Biochemist: A tryptophan stands out at this site, with two helices of an 88-residue minibinder resting against it. The target is SUKH-1, an SMI1/KNR4 family protein from Gammaproteobacteria.

Target: MTDQTLNGIQVNGIGYSVVSAEPGVFSPWDYGIEPESVCSSNWSGYVAGYEVVEDVLRLSSLSVGWSPPRKRPKSQQLAPDDPLRILDDWDPAPLPALNGVEPESIGGGYMHYADLAMPLDYSGRILGCSGDPDSPLPGECQVFTFESGRLVEIVESSWSGFLELL

Starting binder: MSEEERRIRIYEILLIIMDYLKELMIKVEKYEKKKGESDEELEEAFWFIRRKMRFVKFGMWKVEKGLELSSDELHQLKSLLRKVRRAQ

Structural biologist: That is the target's W90, and its W29 and W43 also meet the binder. Every structure and binding effect here is computed, with nothing measured.

Biochemist: In the first trial, A45F replaces a helix 2 alanine that touches target L87. Would you expect it to help?

Structural biologist: No, it should hinder engagement severely. No reliable pose emerges, perhaps because the ring's bulk disturbs a close approach.

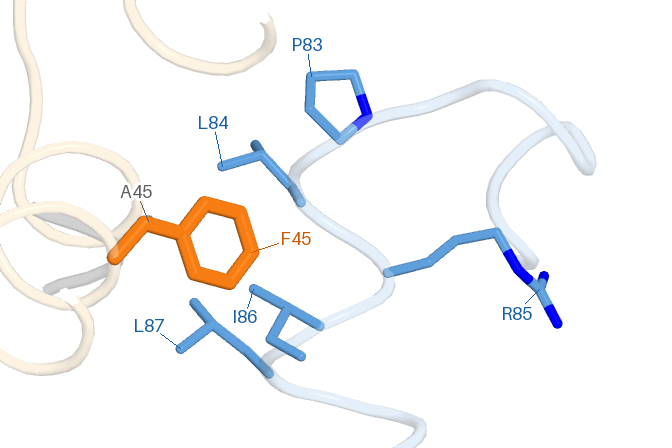
A45F, overlaid on the earlier pose near target L84, I86 and L87, with the old side chain gray, the new one orange and target residues blue. Only one of the repeated predictions is pictured each time, with dashes for its possible hydrogen bonds; the text counts only contacts that most of the models share.

Biochemist: Binder W47 grazes target V38, while K83 pairs with target E36 and lies against W90. What's the verdict on W47F/K83M?

Structural biologist: Neutral, with predicted binding about the same. F47 still grazes V38, and M83 meets target I86 and W90, so hydrophobic contact may offset the lost salt bridge.

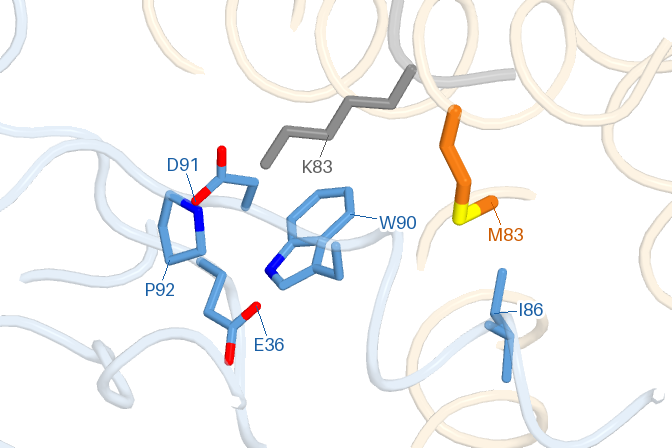
K83M with target E36, I86 and W90.

Biochemist: Binder S79, on helix 3, touches target W29. True or false: S79N binds less tightly than the working design.

Structural biologist: False; modelled binding is roughly equal. Asparagine, also small and polar, keeps that contact. We still have the starting sequence.

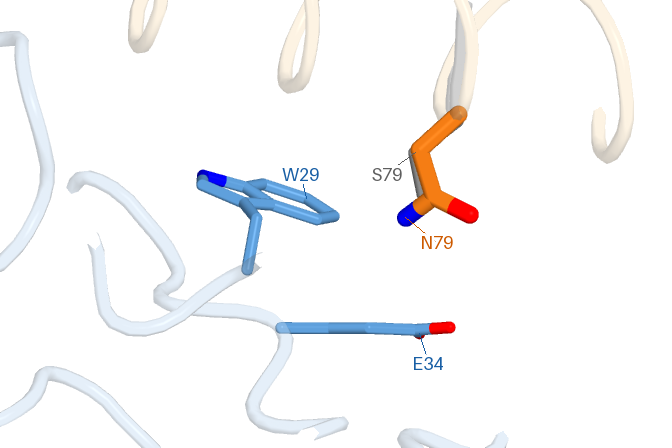
S79N beside target W29 and E34.

Biochemist: Binder H75 also rests on target W29. How would binding shift with H75R?

Structural biologist: It is predicted to strengthen greatly. Arginine keeps the W29 contact, hydrogen-bonds to target S27 and forms a salt bridge with D30. Its length and charge apparently suit an aromatic ring with polar neighbours. H75R enters the working design.

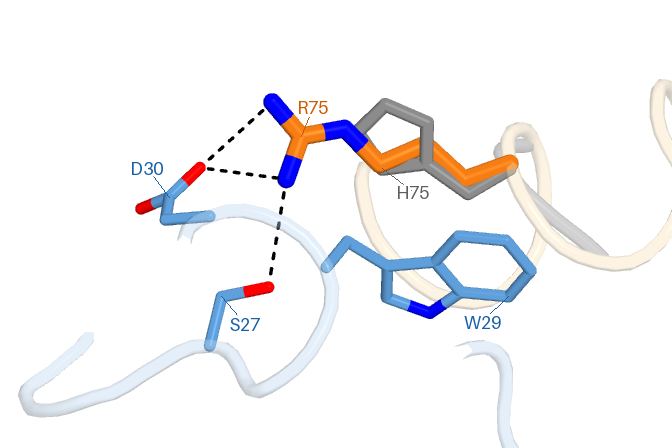
H75R with target S27, W29 and D30.

Biochemist: Binder E41 pairs with target R70 and R72 and touches L84, though it sits near the acidic D88. Binder R86 only brushes target D91. Would E41L/R86T hurt?

Structural biologist: Yes, it's predicted to hurt. L41 lies against target L84 and L87, and T86 has no lasting contact. The lost salt bridges may outweigh the new packing, but neither mutation is isolated.

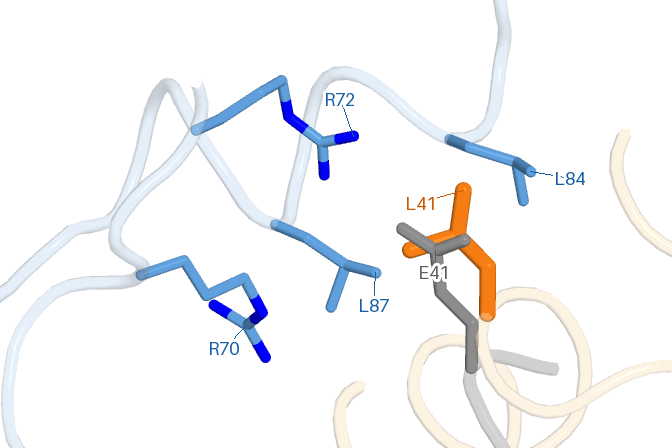
E41L among target R70, R72, L84 and L87.

Biochemist: Binder R51 leans on target V38, and K83 still meets target E36 and W90. Would you expect R51E/K83Q to help?

Structural biologist: No, it should weaken binding sharply. E51 hardly reaches target V38 and C39. Q83 keeps W90 and hydrogen-bonds to the target's D91 backbone, but loses the salt bridge. Together they make the binder more negative, which probably suits this acidic region poorly.

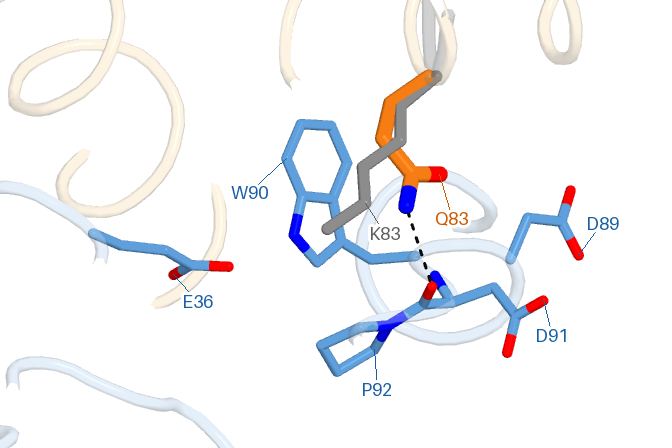
K83Q near target E36, W90 and D91.

Biochemist: Binder S79 now hydrogen-bonds to target E34 besides touching W29. What's the verdict on S79Y?

Structural biologist: Unfavourable, with weaker predicted binding. Tyrosine touches both residues but loses the hydrogen bond, and binder Q76 and K83 let go of target E36. The ring may be too bulky here.

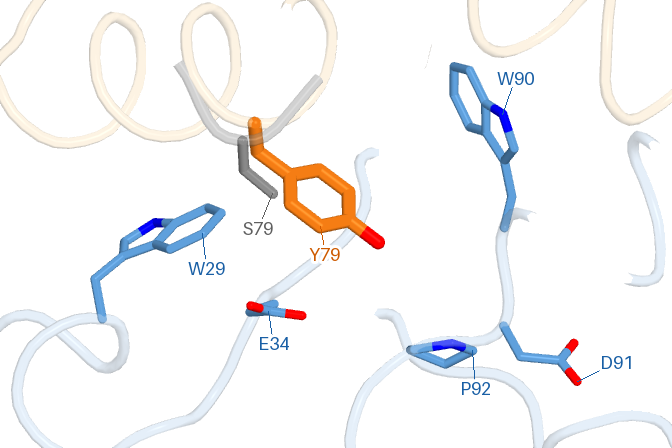
S79Y with target W29, E34 and W90.

Biochemist: Binder E44 pairs with target R70 and touches L87. Binder D72 hydrogen-bonds to target S27 and Y46 and rests on W29. True or false: E44Q/D72G binds less tightly.

Structural biologist: True, and the predicted loss is large, with no dependable pose. Glycine removes a hydrogen-bonding side chain and may loosen helix 3, while glutamine removes a charge. Either could be responsible.

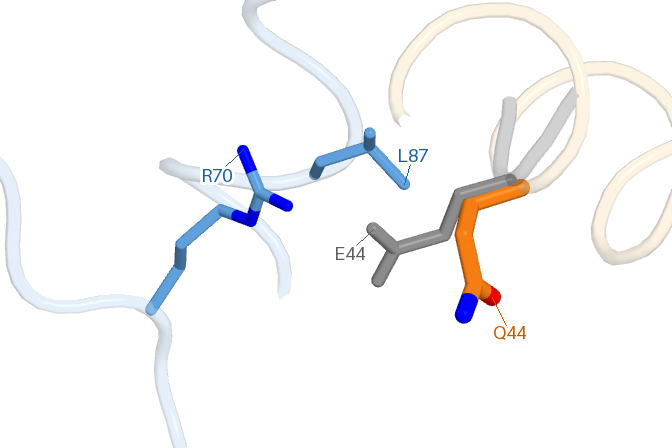
E44Q, overlaid on the earlier pose beside target R70 and L87.

Biochemist: Binder Q76 touches target W29 and E36 and hydrogen-bonds to the backbone of S37 and W43. How would binding shift with Q76N?

Structural biologist: It would likely weaken. Asparagine keeps W29 but bonds to the target's P35 backbone instead, and binder K83 loses its salt bridge. One methylene shorter, the amide presumably cannot reach glutamine's partners.

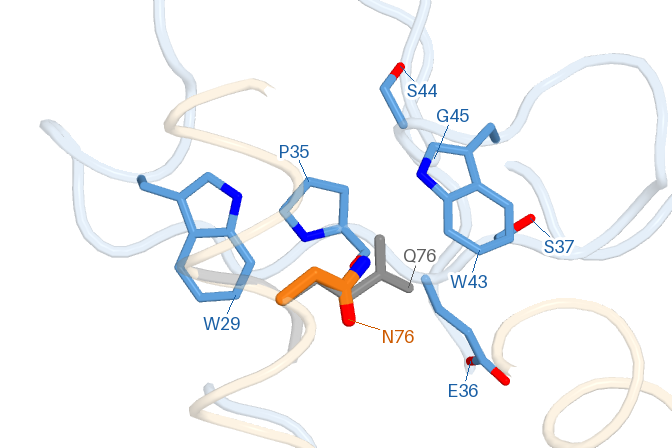
Q76N with target W29, P35, S37 and W43.

Biochemist: Binder F55 contacts target S37, and R82 pairs with target E34. Would F55L/R82V hurt?

Structural biologist: Yes, badly, in the prediction. L55 keeps S37 and adds packing and a backbone hydrogen bond with target W43, but V82 makes no steady contact, and K83 loses target E36. Lost charge pairing is a plausible cause, though the mutations' shares are unknown.

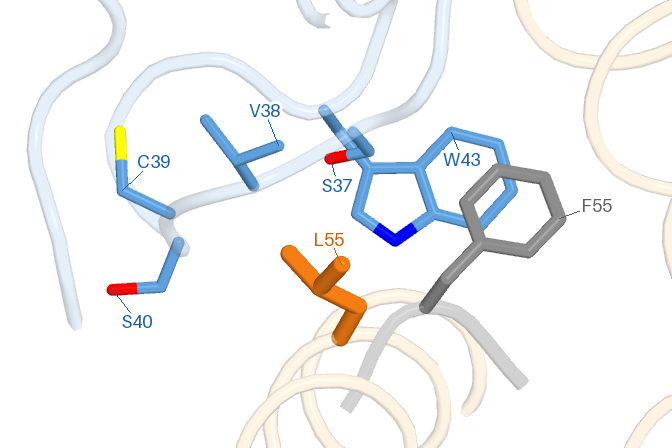
F55L near target S37 and W43.

Biochemist: Binder R86 still only skims target D91. Would you expect R86M to help?

Structural biologist: No, modelled engagement seems unaffected. Methionine finds no stable partner, so this position appears peripheral. That points toward E41L in the earlier E41L/R86T loss.

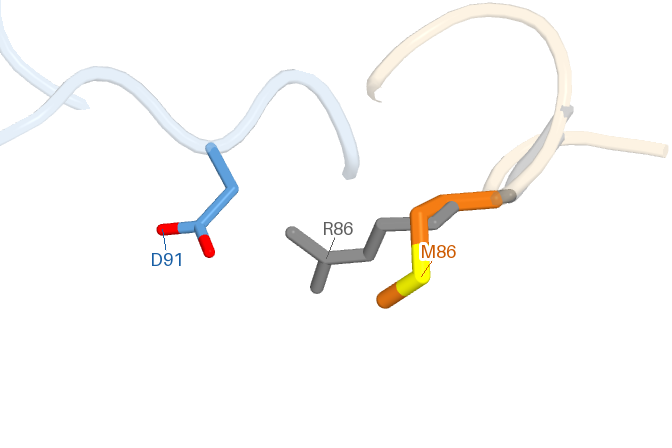
R86M near target D91.

Biochemist: Binder K52 pairs with target E36 and lies on W90, while R54 touches target W43. What's the verdict on K52E/R54W?

Structural biologist: Very unfavourable, with much weaker computed binding. E52 keeps W90, and W54 touches target S40 and W43. I suspect the charge reversal, which puts an acid where E36 had a partner, but the tryptophan could contribute.

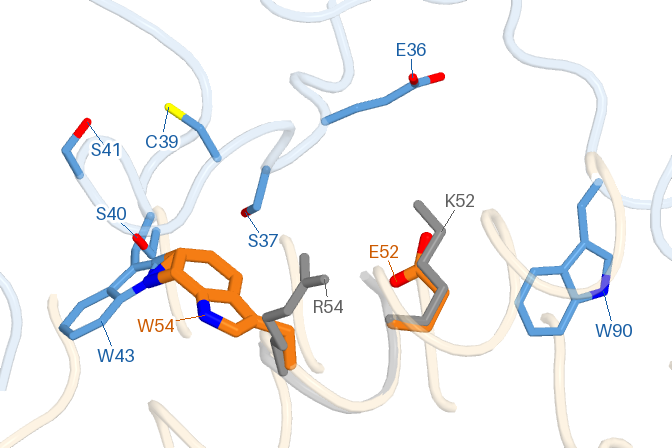
K52E/R54W with target E36, S40, W43 and W90.

Biochemist: Binder A45 sits against target L87, and Q76 has its backbone bonds to target S37 and W43. True or false: A45F/Q76H binds less tightly.

Structural biologist: True, it is predicted to bind less tightly. This time F45 settles against target L84, I86 and L87, so the ring can fit, although binder E44 and F48 lose some packing. H76 keeps only target W29. Losing those backbone bonds may matter, as with Q76N.

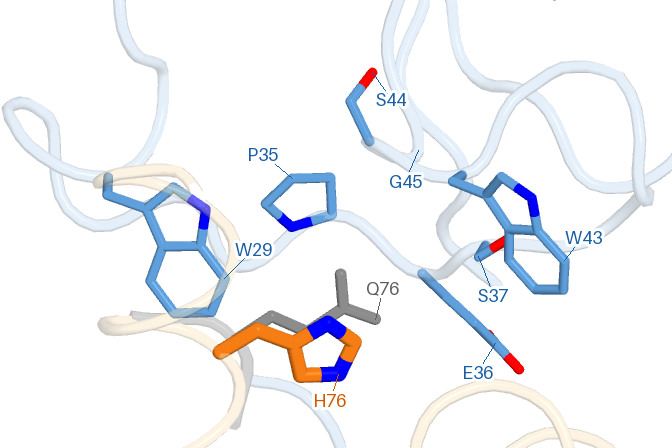
Q76H with target W29, S37 and W43.

Biochemist: Binder E44 meets target R70 and L87, and S79 meets target W29 and E34. How would binding shift with E44S/S79E?

Structural biologist: It would probably weaken greatly. S44 keeps L87 without the salt bridge. E79 stays on W29 but brings a negative charge close to E34. Lost attraction and new repulsion could both count.

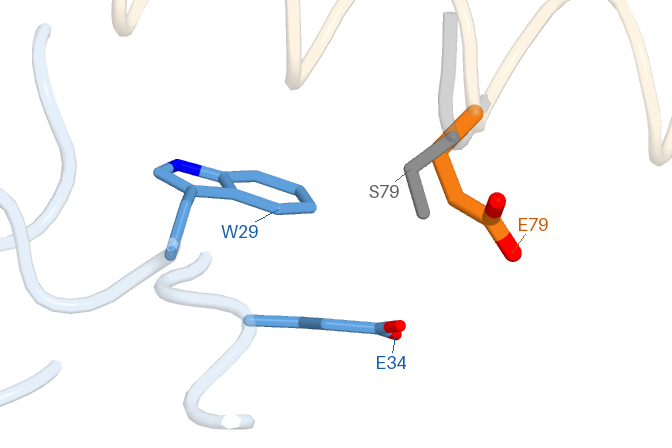
S79E beside target W29 and E34.

Biochemist: Binder F55 touches target S37, and F58 touches target M1 and W43. Would F55H/F58Y hurt?

Structural biologist: No, it should help, actually. H55 nestles against target E36, S37 and W43, hydrogen-bonding to W43 and the S37 backbone. Y58 lies along target S37 to S40. The pose shifts: binder L14 reaches target W43, Y20 and L21 reach W90, and binder E44 leaves target R70. Rings with polar groups seem to suit this loop, though neither mutation can take the credit alone. Both join H75R in the working design.

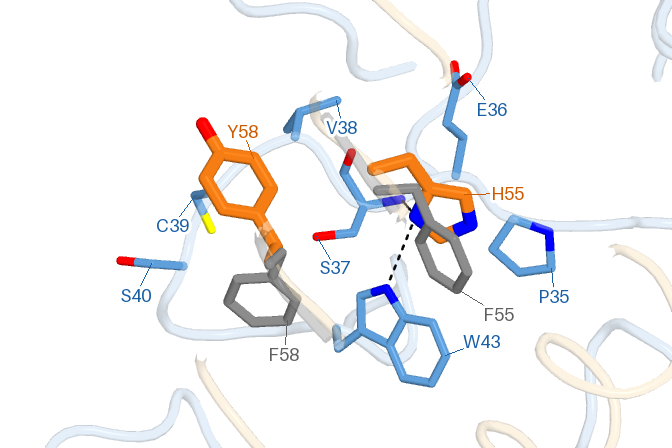
F55H/F58Y with target E36 to S40 and W43, the old binder overlaid on the new pose.

Biochemist: In this pose, binder R51 forms a salt bridge with target E36 and a hydrogen bond with S67. Would you expect R51L to help?

Structural biologist: No, it should hinder engagement. Leucine can make neither bond and meets target V38, C39 and S40 instead. The pose shifts again, undoing the contacts L14, Y20 and L21 just gained on the binder's helix 1. Arginine may help hold that arrangement.

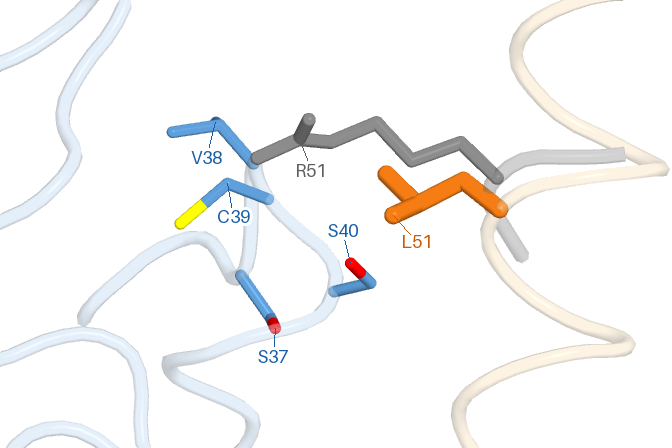
R51L with target V38, C39 and S40, the old binder overlaid on the new pose.

Biochemist: Binder R86 now grazes target D89. What's the verdict on R86K?

Structural biologist: Neutral; predicted binding hardly changes. Lysine forms a salt bridge with D89, but binder K83 loses one with target E34, so the two may cancel. We keep R86.

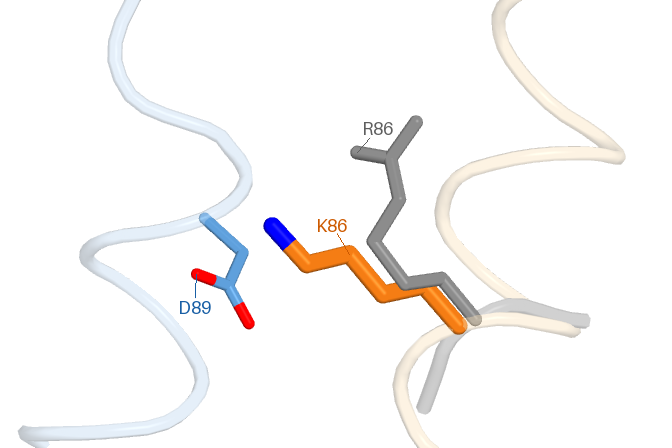
R86K beside target D89.

Biochemist: Which design comes out best, then?

Structural biologist: The one carrying F55H/F58Y/H75R. It is predicted to bind far better than the start, with a confidently modelled interface.

Final binder: MSEEERRIRIYEILLIIMDYLKELMIKVEKYEKKKGESDEELEEAFWFIRRKMRHVKYGMWKVEKGLELSSDELRQLKSLLRKVRRAQ

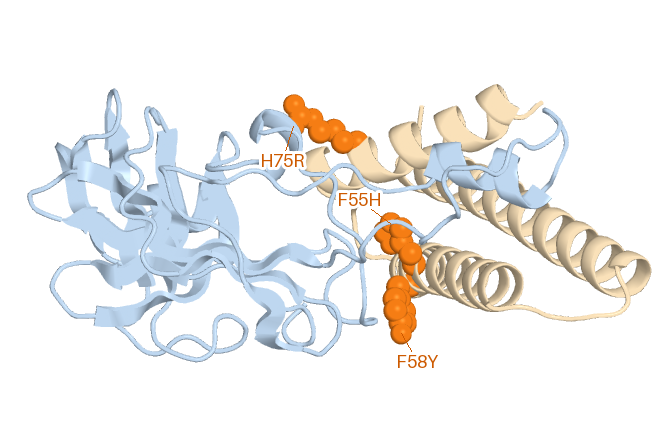
The final complex, with the target pale blue, the binder pale orange and the mutated side chains as orange spheres.

Biochemist: So what does this target want from a binder?

Structural biologist: The predictions favor covering its three tryptophans while satisfying the polar groups around them. Near target W29, they favor a long cation at binder position 75, glutamine at 76 to reach the target's backbone, and a small polar residue at 79. Binder D72 supplies further hydrogen bonds there.

Along the target's E36 to W43 stretch, they favor polar aromatics at binder positions 55 and 58, taken together, and arginine at 51. Binder K52 and K83 touch target W90 while pairing with nearby glutamates, though methionine seems tolerated at 83. Binder Y20, L21, F48 and L80 add hydrophobic cover on W90, and position 86 looks permissive.

The predictions argue against acids near target E34 and E36, bulky rings at binder positions 45 and 79, and shortening Q76. Variants that strip charge from binder E41, E44, D72 or R82 also fare worse, but each carries a second mutation, so those warnings are less certain.